# Side-chain requirements for a nanobody against Polaribacter cytochrome c

This site on cytochrome c from Polaribacter posed a problem of mixed chemistry. Its helices presented small and aliphatic residues alongside a lysine, while neighbouring loops offered an aromatic ring and backbone polar groups. A nanobody had to cover the nonpolar patches without leaving polar groups buried and unpaired.

Target sequence, possibly a single domain: MNNYFKIIKKYVLFFIVLSLTSCLTNVEDEVEIDPCLDITFSVSVKPIIDAHCVQCHGNGGIYPNLTSYNLISLVAGKIKSEVVSREMPKEESLTQDQIDAIVCWVDSGALNN

Starting nanobody: QVQLVESGGGLVQPGRSLRLSCAASGYTISGDGVAWYRQAPGKQRELVASITEYGITNYADSVKGRFTISRDNGKNTVYLQMNSLKPEDTAVYYCNVPAYNYWGQGTQVTVSS

All structures and effects on binding were computed, and none was measured. Residues were numbered sequentially along each chain, without an antibody numbering scheme. Each variant was made from, and compared with, the best design up to that point, termed the reference.

## CDR contacts along the target helix

In the variant combining G33M in CDR1 with P98F in CDR3, the predicted association with the target was far weaker than in the reference. Binder Gly33 had formed a backbone-to-backbone hydrogen bond with target Leu74, against which binder Pro98 also rested. The variant had no reliable bound structure. Crowding around Leu74 was plausible, but neither substitution could be singled out.

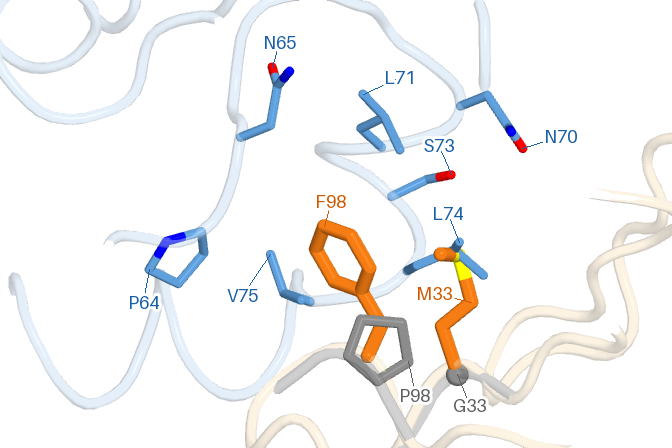
G33M and P98F, overlaid on the earlier design's pose near target Leu74, with old side chains in gray, new ones in orange and target residues in blue. The close-ups each come from a single predicted structure, whose polar contacts are dashed; the description keeps to bonds found in a majority of the models.

The G33S variant also looked like a far worse binder in the prediction, and its placement on the target was uncertain. Serine is small and retains the backbone groups needed to bond with target Leu74. The result therefore suggested that this close approach left no room for a side chain, or required a conformation favored by glycine.

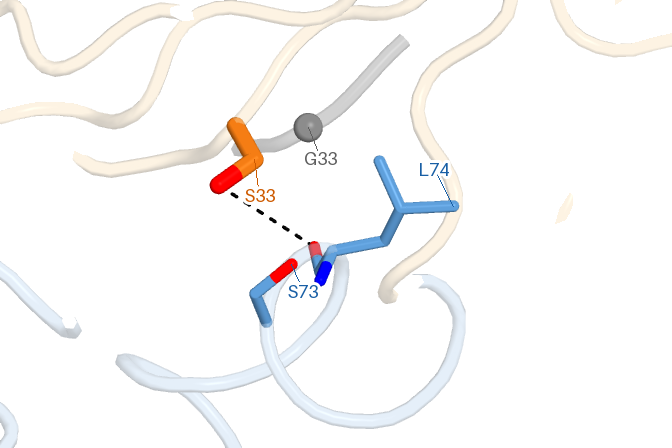
G33S beside target Ser73 and Leu74.

The E53F variant, in CDR2, was predicted to bind worse and was dropped. Glutamate had hydrogen-bonded to the backbone of target Gly77, whereas phenylalanine lay against target Val106 and Ala110. Binder Tyr54 switched its backbone hydrogen bond from target Val106 to Asp107 and lost its packing with Ala110, and binder Asn58 lost its packing with target Asn70. The new nonpolar contact apparently did not repay the lost polar bond and the disturbance nearby.

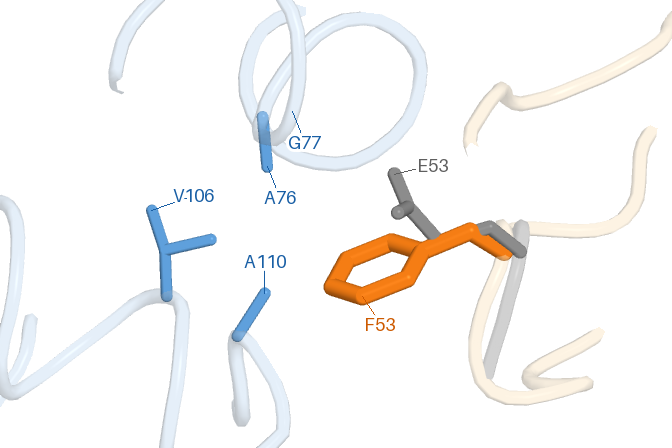
E53F with target Gly77, Val106 and Ala110.

With D32L in CDR1 and I51Y in CDR2, the computed interaction was weaker than in the reference. Both original residues had only grazed target Leu74, and the variant could not be positioned with confidence. The contacts did not explain this result or distinguish between the substitutions.

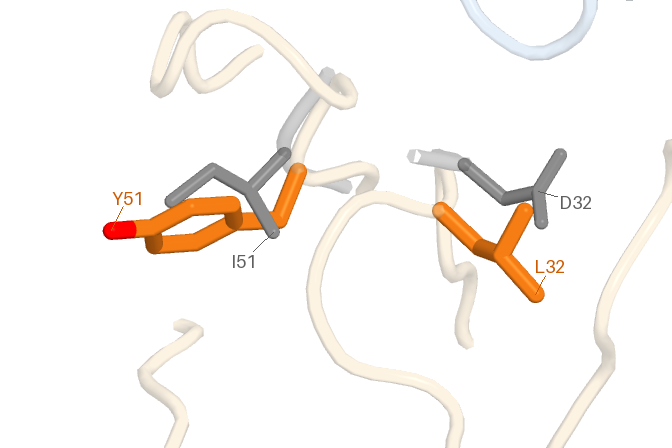
D32L and I51Y, with no target residue near enough to be drawn.

## CDR1 and CDR2 at the helix and C-terminal loop

The I56Y variant, in CDR2, looked like a better binder in the model and became the reference. Isoleucine had made only marginal contact with target Tyr69, Gly109, Ala110 and Leu111. Tyrosine packed against Leu111, probably because its longer side chain could reach that nonpolar surface. Elsewhere, binder Asn101 came into contact with target Tyr63.

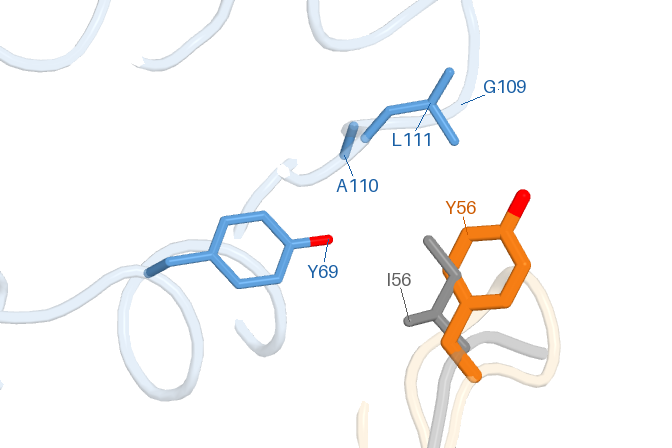
I56Y with target Tyr69, Gly109, Ala110 and Leu111.

The G33P variant was predicted to bind far worse and was discarded. No dependable complex emerged to compare with glycine's backbone bond to target Leu74. Proline lacks an amide hydrogen and restricts the backbone, but the serine result suggested that simply replacing glycine was enough to explain the loss.

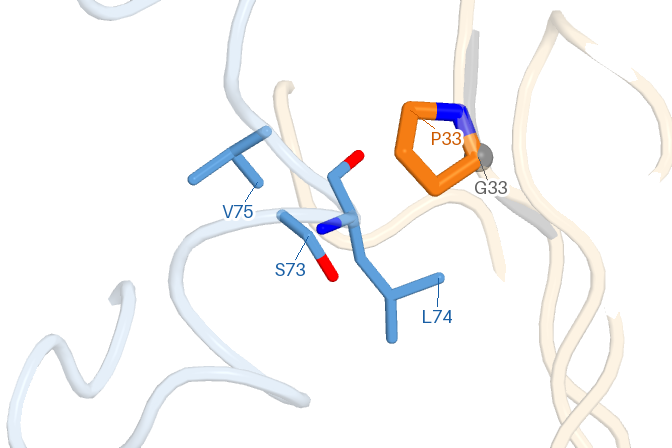
G33P, overlaid on the earlier design's pose, beside target Ser73, Leu74 and Val75.

In the G33Y variant, the expected association was likewise far weaker than in the reference, again without a trustworthy binding geometry. Small, cyclic and aromatic replacements had thus fared alike, consistent with a need for glycine where CDR1 approached target Leu74.

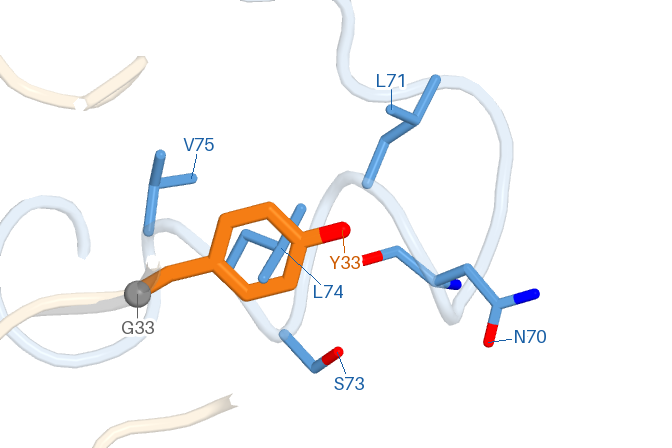
G33Y, overlaid on the earlier design's pose, near target Asn70, Leu71, Ser73, Leu74 and Val75.

The Y54N variant, in CDR2, was modelled as a worse binder than the reference. Tyrosine had hydrogen-bonded to the backbone of target Val106 while lying against Gly109 and Ala110. Asparagine bonded to the Gly109 backbone and packed against that residue alone. The shorter side chain apparently covered too little of the loop.

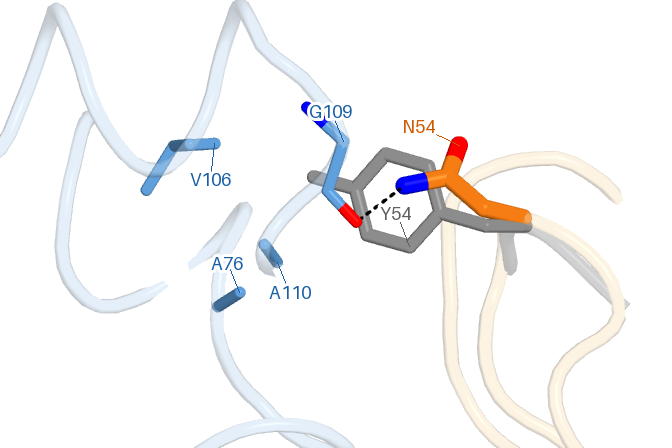
Y54N with target Val106, Gly109 and Ala110.

## Aromatic and polar contacts of CDR2 and CDR3

The Y100M variant, in CDR3, was set aside with weaker predicted binding. Tyrosine had packed against target Lys78, which methionine scarcely reached, and the contact between binder Asn101 and target Tyr63 disappeared. An aromatic face can support both the hydrocarbon chain and the positive charge of lysine, which may explain why a flexible nonpolar residue was a poor substitute.

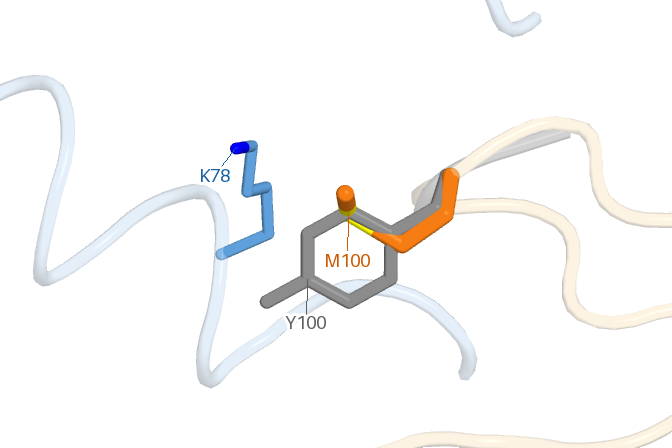
Y100M beside target Lys78.

In the Y54R variant, the computed interaction was far weaker than in the reference. Arginine preserved the hydrogen bond to the target Val106 backbone and the packing with Gly109, but not the packing with Ala110. Binder Asn101 also lost contact with target Tyr63. As with asparagine, hydrogen bonding alone seemed insufficient without the ring's broader coverage, and the added charge may have imposed a further cost.

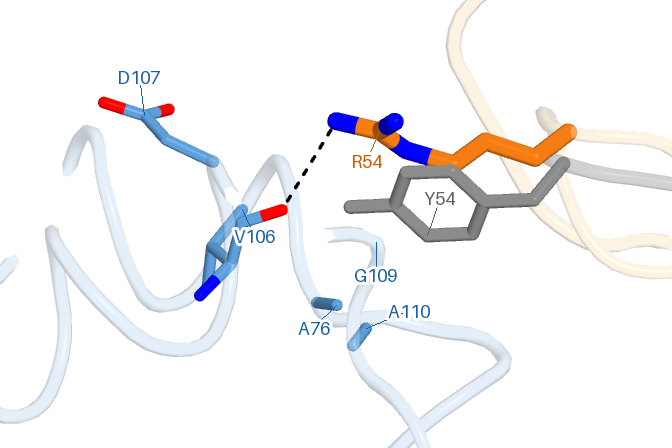
Y54R with target Val106, Asp107, Gly109 and Ala110.

The N101F variant, in CDR3, looked like a worse binder in the prediction. Asparagine had rested on target Tyr63, and phenylalanine extended this contact to Ile62 and Pro64. The contacts offered no explanation, and broader packing evidently did not guarantee a better design.

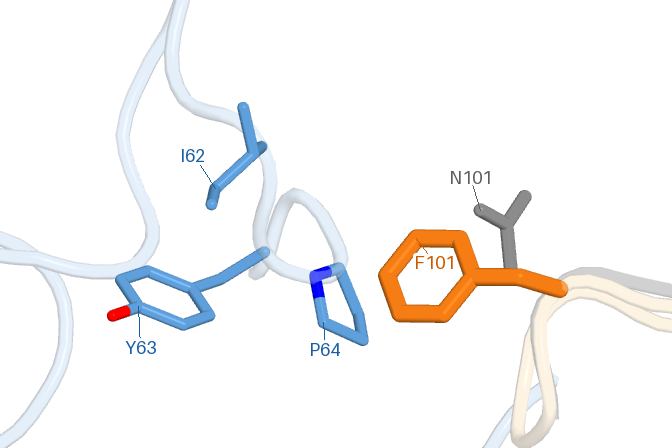
N101F with target Ile62, Tyr63 and Pro64.

The Y100R variant was expected to bind far worse and was dropped. It replaced the ring lying against target Lys78 with a positive charge close to that lysine, although binder Tyr54 gained packing with target Val106. Repulsion, added to the loss of the ring, probably explained why arginine fared worse than methionine.

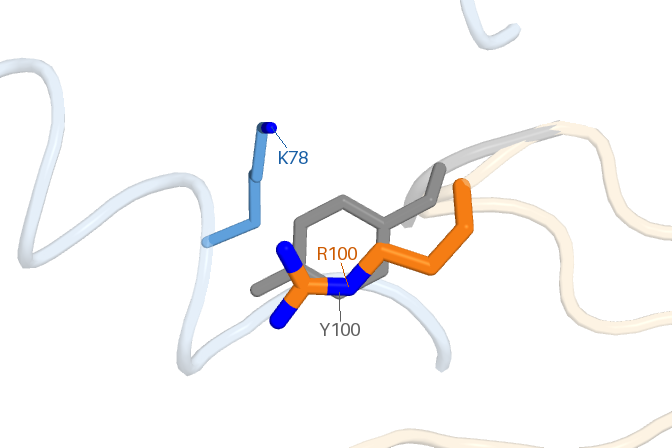
Y100R beside target Lys78.

In the T52G variant, in CDR2, the modelled association was far weaker than in the reference. Threonine had packed against target Ser73, with which glycine kept little contact, and binder Tyr56 lost its packing with target Leu111. Target Tyr63 gained a hydrogen bond from binder Asn96 and packing from binder Pro98, but these did not compensate. Removing the side chain may have opened a gap and loosened CDR2.

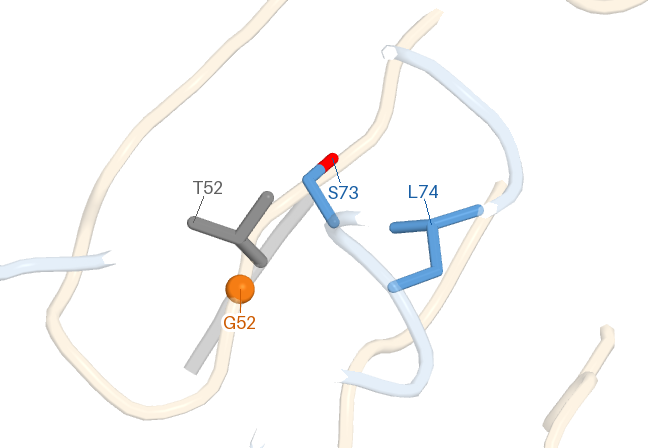
T52G beside target Ser73 and Leu74.

## The target tyrosines and their surroundings

The N96D variant, in CDR3, was modelled as a better binder and became the reference. Asparagine had made no persistent target contact, whereas aspartate hydrogen-bonded to target Tyr63 and packed against it. Binder Pro98 and framework Trp103 also settled against this tyrosine. A carboxylate is a strong acceptor for a phenolic hydroxyl, and it may have held the ring where these residues could meet it.

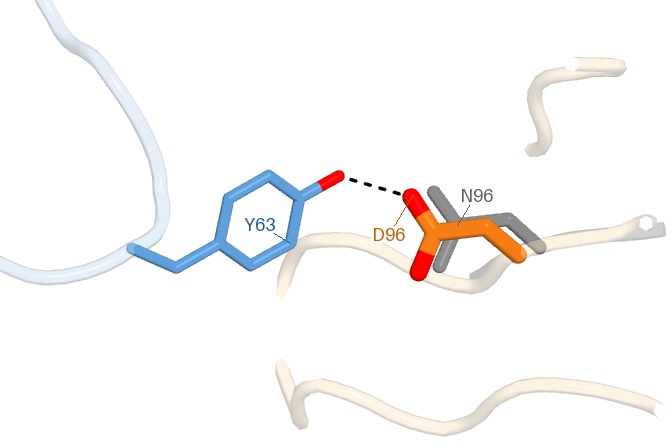
N96D beside target Tyr63.

The variant combining G55D and Y56R in CDR2 was predicted to bind better and was kept as the reference. Binder position 55 had no lasting target contact before or after. At position 56, packing against target Leu111 gave way to hydrogen bonds with Tyr69 and the backbones of Gly109 and Ala110. Arginine's reach and multiple donors suited these groups, although its contribution was not separated from that of Asp55.

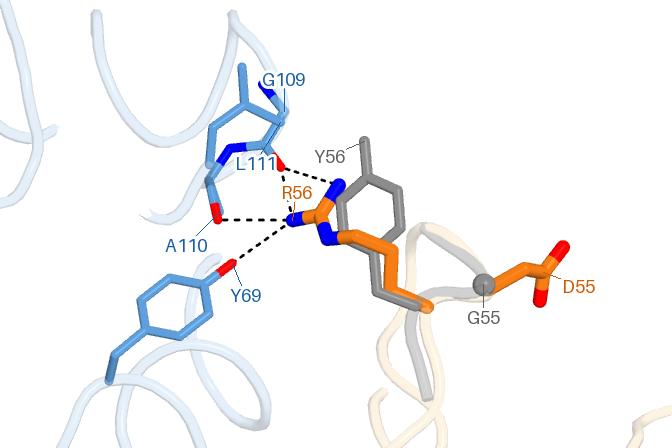
G55D and Y56R with target Tyr69, Gly109, Ala110 and Leu111.

With S50L and Y54S in CDR2, the predicted interaction was far weaker than in the reference. Leu50 retained serine's packing with target Leu74 and added Asn70. Ser54 lost tyrosine's bond to the target Val106 backbone and only brushed Gly109. Binder Arg56 gave up its hydrogen bonds to target Tyr69 and Ala110 and came to lie against Leu111. The result matched earlier losses of Tyr54, but a cost from Leu50 could not be excluded.

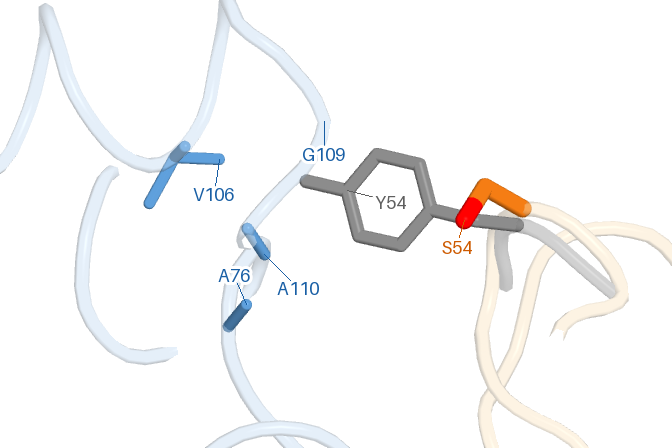
Y54S with target Val106, Gly109 and Ala110.

## The assembled interface

The best design carried G55D, I56R (by way of tyrosine) and N96D. It had a confidently modelled interface and far better predicted binding than the starting nanobody.

Final sequence: QVQLVESGGGLVQPGRSLRLSCAASGYTISGDGVAWYRQAPGKQRELVASITEYDRTNYADSVKGRFTISRDNGKNTVYLQMNSLKPEDTAVYYCDVPAYNYWGQGTQVTVSS

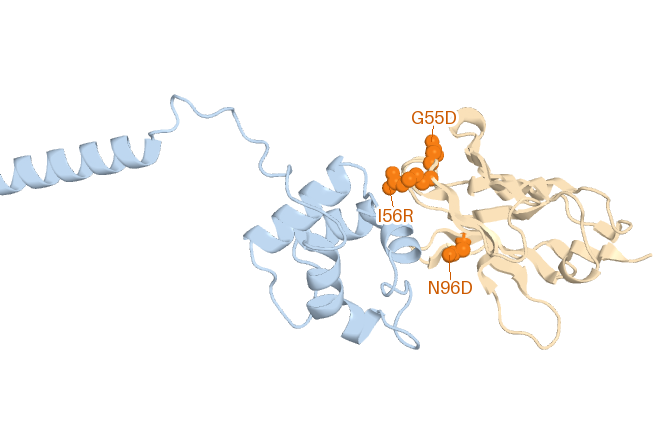
The final complex, with the target in pale blue, the binder in pale orange and side chains that differ from the start as orange spheres.

The predictions favored a CDR2 that combined close packing with hydrogen bonds to the target backbone. Binder Tyr54 supplied a ring over target Gly109 and Ala110 and a bond to Val106, Glu53 a polar partner for Gly77, and Thr52 a compact side chain against Ser73. Position 56 benefited from reach, with arginine, accompanied by Asp55, preferred for bridging target Tyr69 and the C-terminal loop. Binder Ser50 and Asn58 met target Leu74 and Asn70, respectively.

In CDR3, the models favored an acceptor, Asp96, for target Tyr63, which was also surrounded by binder Pro98, Asn101 and Trp103 and hydrogen-bonded by framework Tyr37. Target Lys78 was best served by the aromatic Tyr100, with Ala99 alongside. Glycine was preferred at binder position 33, although its original backbone bond was not evident in the final model. The predictions argued against replacing that glycine, removing the Thr52 side chain or either ring at 54 and 100, placing positive charge beside target Lys78, and introducing phenylalanine at 53 or 101.